The target is dihydrolipoyl dehydrogenase from Wenzhouxiella-related bacteria, specifically Wenzhouxiangella sp., and the sequence used here may be a single domain of it. The site is a stretch of beta strands bordered by helices and loops, and the binder is a nanobody (VHH).

Target sequence: MAERIAGQHGHVNFDTIPFVIYTSPEVAWVGRTEQQLKEQGVKYKAGSFPFLANGRARALGDTTGMVKFIADAETDEILGVHMVGPMVSELISEAVVAMEFKASSEDIARICHAHPSLSESTKEAALAVDKRTLNF

Starting nanobody: EVQLQESGGGLVQAGGSLRLSCAASGSSISDYTPGWYRQAPGKQREVVAVIESNGDTYYVDSVKGRFTISRDNAKNTVYLQMNSLKPEDTAVYYCNVLRFDDGFYYEWGKGTLVTVSS

The predicted pose of the binder on its target:
Amino acid sequence: MAERIAGQHGHVNFDTIPFVIYTSPEVAWVGRTEQQLKEQGVKYKAGSFPFLANGRARALGDTTGMVKFIADAETDEILGVHMVGPMVSELISEAVVAMEFKASSEDIARICHAHPSLSESTKEAALAVDKRTLNF
Amino acid sequence: EVQLQESGGGLVQAGGSLRLSCAASGSSISDYTPGWYRQAPGKQREVVAVIESNGDTYYVDSVKGRFTISRDNAKNTVYLQMNSLKPEDTAVYYCNVLRFDDGFYYEWGKGTLVTVSS
């Protein structure tokens, strides 16, 4: 997997450009989707965390949506991060930076995030990655 | 793409039970993260329950211990079992799904009315 990615025009499909839609709730993402990875034959794992379970989102009264992490099943490298919910246009940059440095989902999961904060959903989604086995 | 149809709403006495169903067509529900939402008259739509791909469930505090979200991927259906219903549970209940496929995909059902009388 890694050799194939490194030896092809994977860099032509730069996955670190974030996208934002300023709807209510906001939508933001970076990288690939599960469907894209399935079509490409990439083995992956995913984890997610809803803003319903986030203390700051509950305090703000805006608990719609979730954060989802997608990582390579073998290397744990982050392949995509997808968000819908409060202030996700601001939250997505953490994922962009992490992916620029080829971070793993475990790298994000181990980093202290401010408490209470919306970004704790990002941490929790990364933690959830090891709870899901994905197949094609 | 995916279409959602809720069913199972109706009039029920306080203390009663209902089971809502949300049948999906056009795509497999296994590719999505389903949730149930509700909207009471004059209020904003609120999340009720979410079930994650790993099976973890989350509930708004007012329904914990009374409501159970579940899914049956073989039947392409998500459920909300509502027990010990209260008048304040009266609302239109919507299911939704989230999937990121060529961007964001966020689909709502048409809603099913639940009325709980005292």

All structures and outcomes here are computed predictions, with no binding measurements behind them. Residues are numbered sequentially along each chain, not by an antibody scheme. Each round applies one or more swaps to the template, the best design so far, and is judged against it.

At the start, the binder's CDR3 residues L98, F100 and F104 cover target V27, M66, K68, H82 and V84, and its CDR1 residue T33 also meets M66. In CDR2, E52 hydrogen-bonds to target S48 and Y58 lies against target P50 and A53. Framework V47 touches target L52.

## Round 1: Y58S

What happens when Y58S puts serine in place of a CDR2 tyrosine?

The swap is predicted to be deleterious, and the template stays. Tyrosine rests on target P50 and A53, while the serine variant cannot be placed reliably. Serine keeps a hydroxyl but lacks the ring, which probably supplies a useful flat surface against the proline.

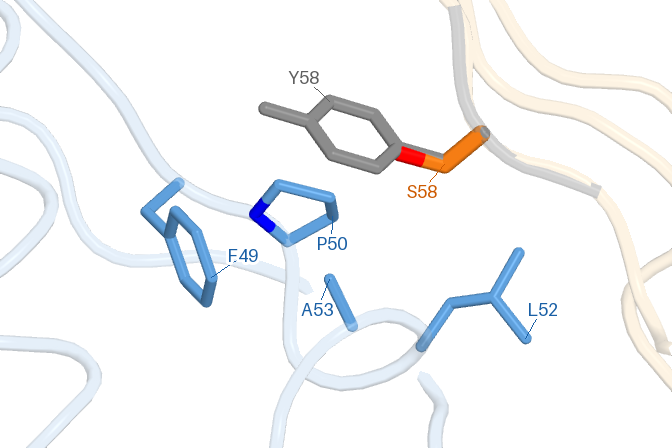
Y58S laid onto the earlier pose, with the old side chain gray, the new one orange, and target F49, P50, L52 and A53 blue. Dashes in these pictures mark polar contacts in a single prediction; the description keeps to bonds found in a majority of the models.

## Round 2: G103Y

How does the design respond to G103Y, which adds a ring to CDR3?

The prediction is neutral, so glycine remains. G103 has no lasting contact with the target, and the tyrosine variant's pose is uncertain, so the contacts do not explain the result.

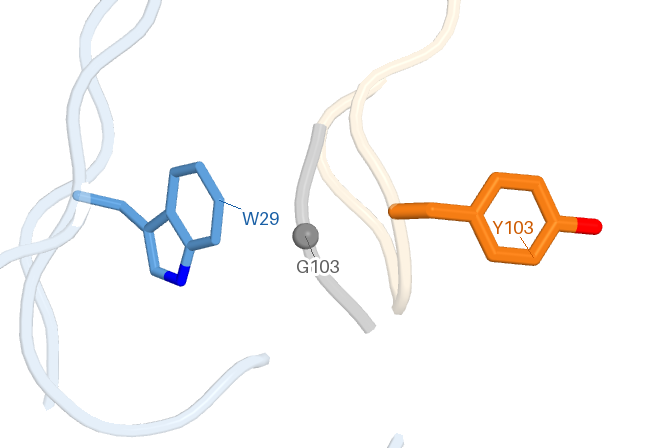
G103Y beside target W29.

## Round 3: S53T and Y58L

What follows from pairing S53T with Y58L in CDR2?

The pair comes out behind in the prediction and is dropped. Binder S53 only grazes target R132, whereas Y58 covers target P50 and A53. No dependable pose emerges for the variant. Branched leucine may be a poor substitute for a flat ring, but the two swaps cannot be separated here.

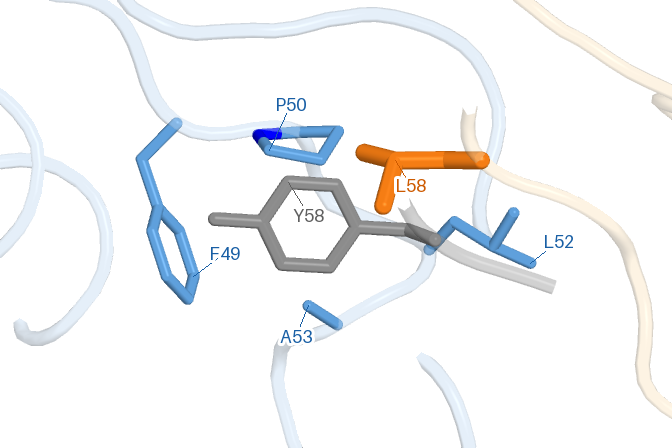
Y58L with target F49, P50, L52 and A53.

## Round 4: F100N

What does F100N do by trading a CDR3 ring for a small amide?

It is predicted to be neutral and is not kept. Phenylalanine contacts target M66, K68, H82 and V84; asparagine instead makes a hydrogen bond from its backbone to K68. Binder V47 also gains target T63, and binder Y106 gains target V84. These additions may offset the lost packing.

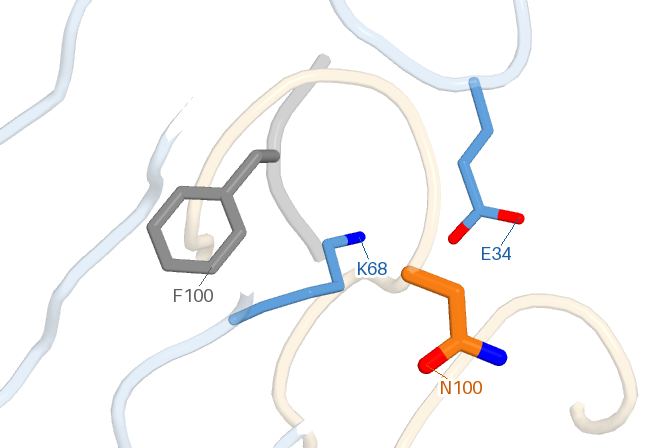
F100N with target E34 and K68, the old binder laid onto the new pose.

## Round 5: D31E and F100I

How do D31E in CDR1 and F100I in CDR3 fare together?

They come out ahead in the prediction, and both enter the template. Neither residue at binder position 31 holds a steady contact. I100 keeps target M66, K68, H82 and V84 and adds M83. Binder E52 gains target P50, and binder D101 gains target H82 and a hydrogen bond to the backbone of target E34, while binder L98 loses V84.

The more compact isoleucine may let the loop settle while preserving its nonpolar packing, although neither swap is tested alone.

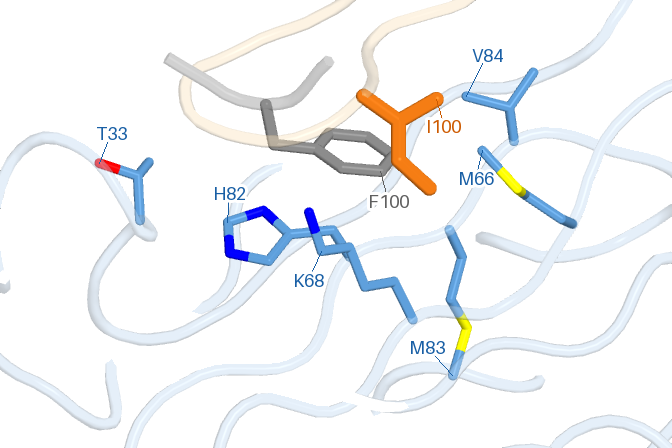
F100I among target T33, M66, K68, H82, M83 and V84.

## Round 6: Y58K

What is the effect of Y58K, which brings a positive charge to CDR2?

The swap is predicted to be strongly deleterious and is discarded. In this template, tyrosine lies against target P50, L52 and A53; with lysine, no trustworthy pose is found. A flexible, charged chain probably suits that nonpolar patch poorly. A need for the ring would fit the serine and leucine variants too.

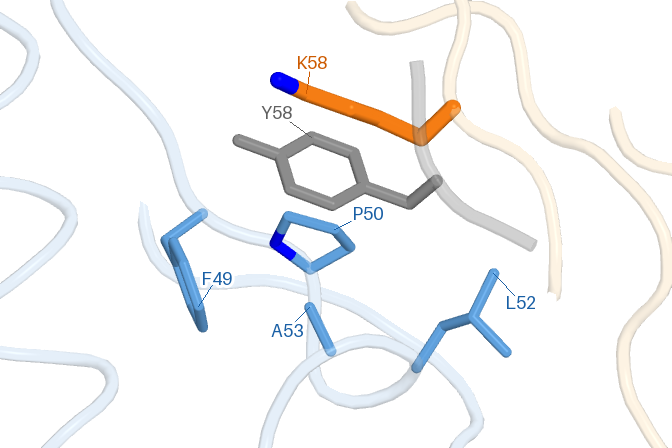
Y58K near target F49, P50, L52 and A53.

## Round 7: D102L

Does it matter if D102L makes an acidic CDR3 position nonpolar?

The variant comes out level in the prediction, and aspartate stays. D102 only brushes target T33, while leucine leans on target Q35. Contact with this polar residue, probably near the rim of the site, appears to offer little net gain.

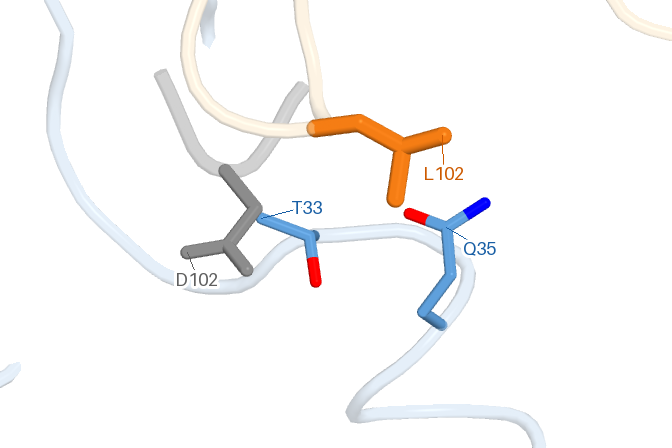
D102L with target T33 and Q35.

## Round 8: D101G

What comes of removing a CDR3 side chain with D101G?

The variant comes out far ahead in the prediction and becomes the template. Aspartate touches target T33 and H82, forms a salt bridge with target K68 and hydrogen-bonds to the backbone of target E34, but it also sits near E34's negative charge. Glycine bonds to E34 backbone to backbone.

Next door, binder I100 loses target M83 but gains a hydrogen bond from its backbone to K68. Binder D102 now contacts E34 and bonds to the backbone of target Q35. Relief from charge repulsion and a closer backbone approach plausibly outweigh the lost salt bridge.

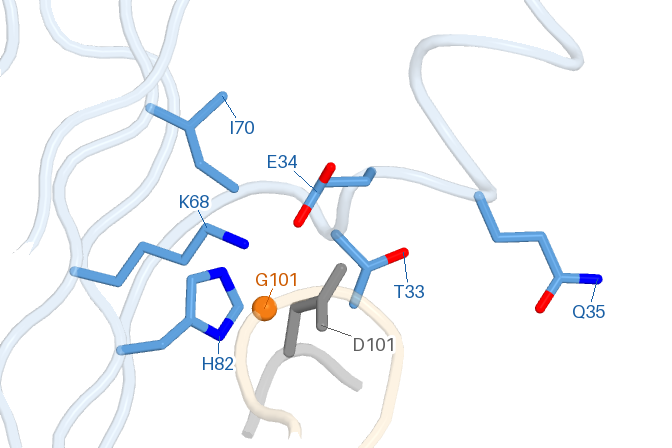
D101G among target T33, E34, Q35, K68, I70 and H82.

## Round 9: G101L

How does G101L, with an uncharged side chain at the same position, compare?

It falls far behind in the prediction, so glycine is retained. G101 has its backbone bond to target E34, whereas the leucine variant has no reliable placement. Since leucine carries no charge, glycine's advantage probably also involves its small size or backbone freedom.

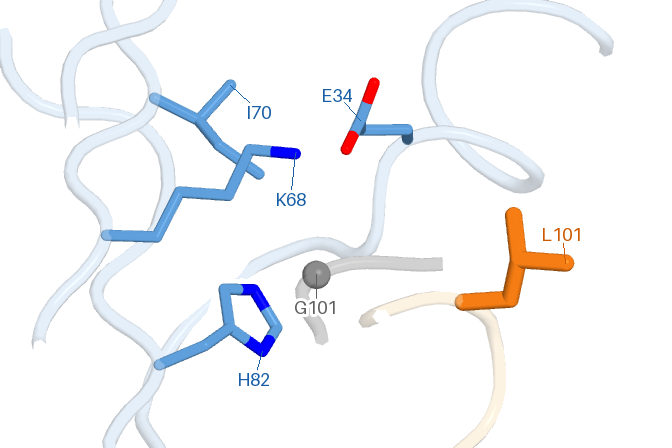
G101L laid onto the earlier pose, with target E34, K68, I70 and H82.

## Round 10: Y106P

What happens when Y106P places proline late in CDR3?

A strongly deleterious effect is predicted, and the template is unchanged. Neither residue at 106 makes a steady target contact. Yet binder G101 loses its backbone bond to target E34, binder D102 loses its E34 contact, and binder F104 leaves target V27. Proline restricts the backbone and lacks an amide hydrogen, so it may distort the loop that positions these residues.

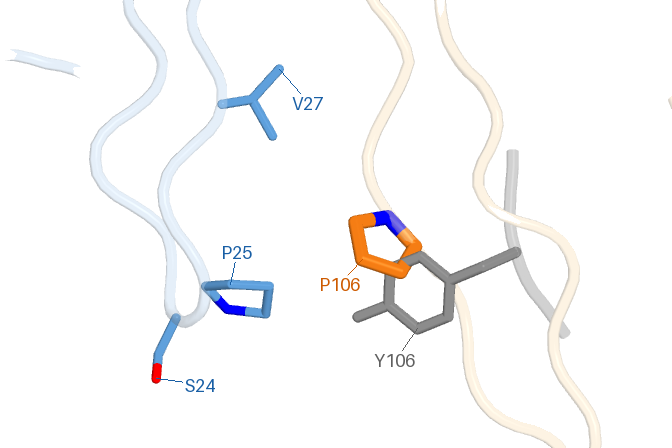
Y106P with target S24, P25 and V27.

## Round 11: E52M

Where does E52M, from glutamate to methionine in CDR2, leave the design?

The swap is predicted to be beneficial and joins the template. Glutamate hydrogen-bonds to target S48 and touches P50. Methionine gives up that bond and lies along target S48, F49 and P50. Its flexible, nonpolar chain likely matches this surface better and avoids the cost of partly burying a charge.

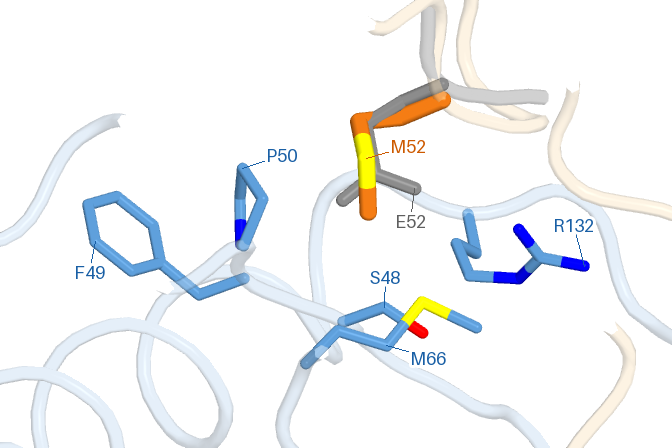
E52M with target S48, F49, P50, M66 and R132.

## Round 12: Y59F and G101P

What results from combining Y59F in CDR2 with G101P in CDR3?

The prediction puts the pair far behind, and neither is kept. Either ring at binder position 59 only skims target L52. Proline at 101 touches target T33 and H82 but lacks glycine's backbone bond to target E34. Binder L98 also loses target G65, and binder D102 loses E34. Proline, unable to donate a backbone hydrogen bond, is the likelier cause, though the pairing leaves that unproven.

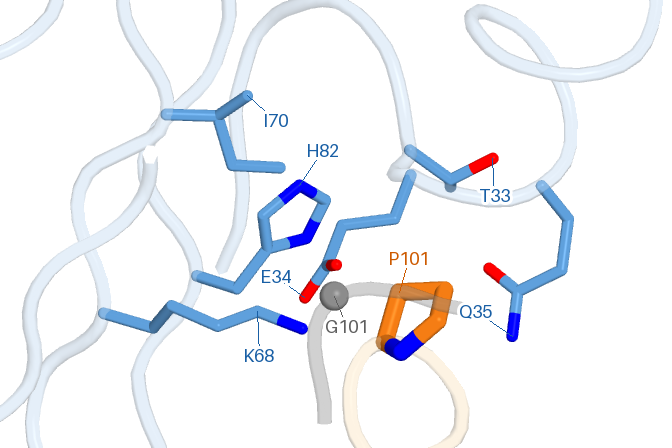
G101P among target T33, E34, Q35, K68, I70 and H82.

## Round 13: L98I

Does moving a side-chain branch in CDR3 with L98I make a difference?

The change is predicted to be neutral, and leucine stays. Leucine meets target G65 and M66, while isoleucine meets only M66. Keeping a similar nonpolar bulk against the methionine seems to be enough.

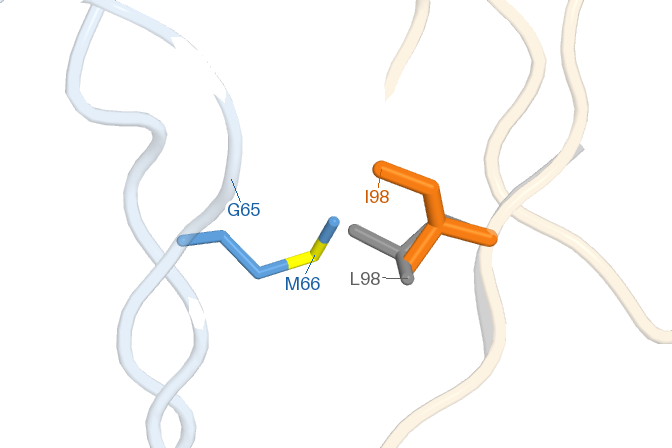
L98I beside target G65 and M66.

## Round 14: T33V and S53T

How does the binder fare with T33V in CDR1 and S53T in CDR2?

It comes out about even in the prediction, and neither swap is adopted. Valine contacts target M66 as threonine does, and both residues at binder position 53 hydrogen-bond to target R132. Binder I100 and Y106 gain target M83 and P25 respectively, while binder Y58 loses target F49.

Preserving shape at 33 and a hydroxyl at 53 may explain the tie. The tolerance of S53T here also hints that Y58L drives the loss in round 3.

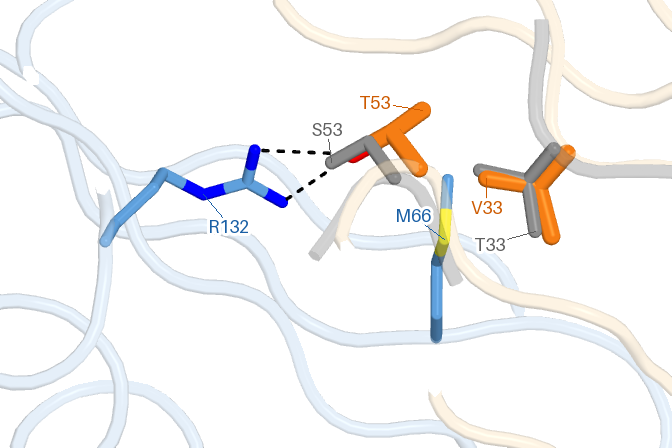
T33V and S53T with target M66 and R132.

## Round 15: D102Y

What does a large aromatic side chain do in CDR3 with D102Y?

Its predicted effect is neutral, leaving aspartate in the template. Both residues contact target E34 and Q35. Tyrosine also reaches target K38 but loses the hydrogen bond to the Q35 backbone. The trade appears even and, together with D102L, suggests a permissive position.

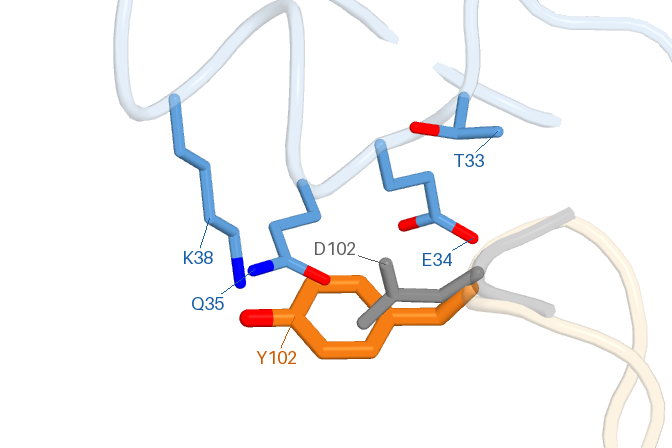
D102Y with target T33, E34, Q35 and K38.

## Round 16: G101D

What happens when G101D returns aspartate to CDR3, now with M52 in the binder?

The reversal comes out behind in the prediction and is set aside. Aspartate contacts target K68 and H82, restores the K68 salt bridge and bonds to the backbone of target E34, but again lies near E34's charge. Glycine's backbone-to-backbone bond is gone, binder I100 loses its backbone bond to K68, and binder D102 loses E34. As in round 8, the salt bridge seems not to repay these costs.

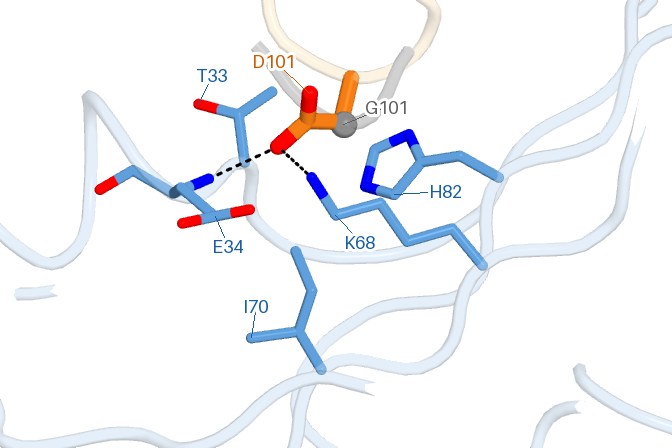
G101D among target T33, E34, K68, I70 and H82.

## Round 17: L98A and F104I

How do two smaller nonpolar residues in CDR3, from L98A and F104I, perform?

Together they are predicted to be strongly deleterious, and the template stands. L98 rests on target G65 and M66, while alanine scarcely reaches M66. F104 spans target V27, W29, H82 and V84, but isoleucine keeps only the two valines. Binder V47 also loses target T63. Thinner coverage of the strands probably explains the drop, though each swap's share is unknown.

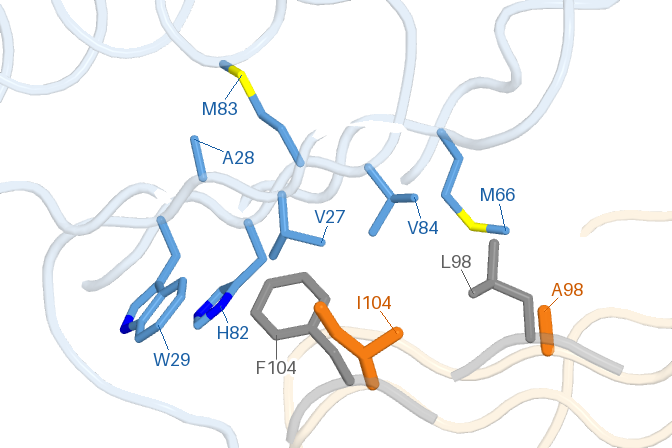
F104I and L98A with target V27, A28, W29, M66, H82, M83 and V84.

## The resulting design

The best design overall is the template from round 11, carrying D31E, E52M, F100I and D101G. It comes out far ahead of the starting nanobody in the prediction, and its interface is modelled with confidence.

Final nanobody: EVQLQESGGGLVQAGGSLRLSCAASGSSISEYTPGWYRQAPGKQREVVAVIMSNGDTYYVDSVKGRFTISRDNAKNTVYLQMNSLKPEDTAVYYCNVLRIGDGFYYEWGKGTLVTVSS

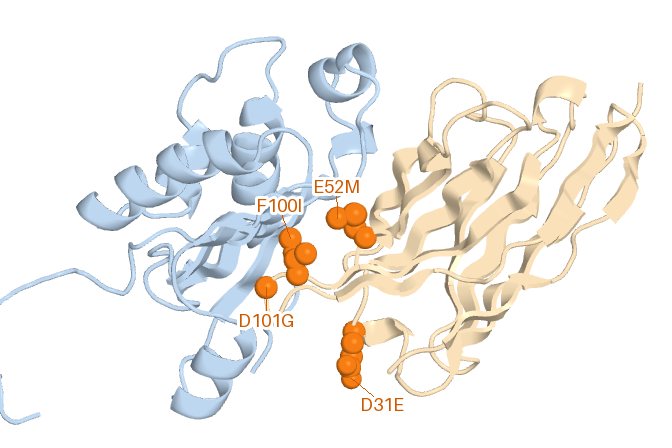
The whole final complex, with the target pale blue, the binder pale orange and the side chains that differ from the start as orange spheres.

## What this target wants

The predictions favor nonpolar coverage of the target's strands by CDR3: leucine or isoleucine at 98 against target M66, isoleucine at 100 over target M66, K68, H82 and V84, and phenylalanine at 104 reaching target V27 and W29. The support for I100 and F104 comes from paired swaps. At binder position 101 they favor glycine, whose backbone bonds to that of target E34.

In CDR2, they favor methionine at 52 and tyrosine at 58 around target F49 and P50, with binder V47 and V50 against target L52. Binder position 33 accepts threonine or valine against target M66, and 53 accepts serine or threonine bonding to target R132. Position 102 tolerates acidic, aliphatic and aromatic side chains.

The predictions disfavor replacing the binder's Y58 ring with a small or charged side chain, shrinking 98 and 104 together, and putting aspartate, leucine or probably proline at 101. They also disfavor proline at 106, which appears to unsettle CDR3 without itself touching the target.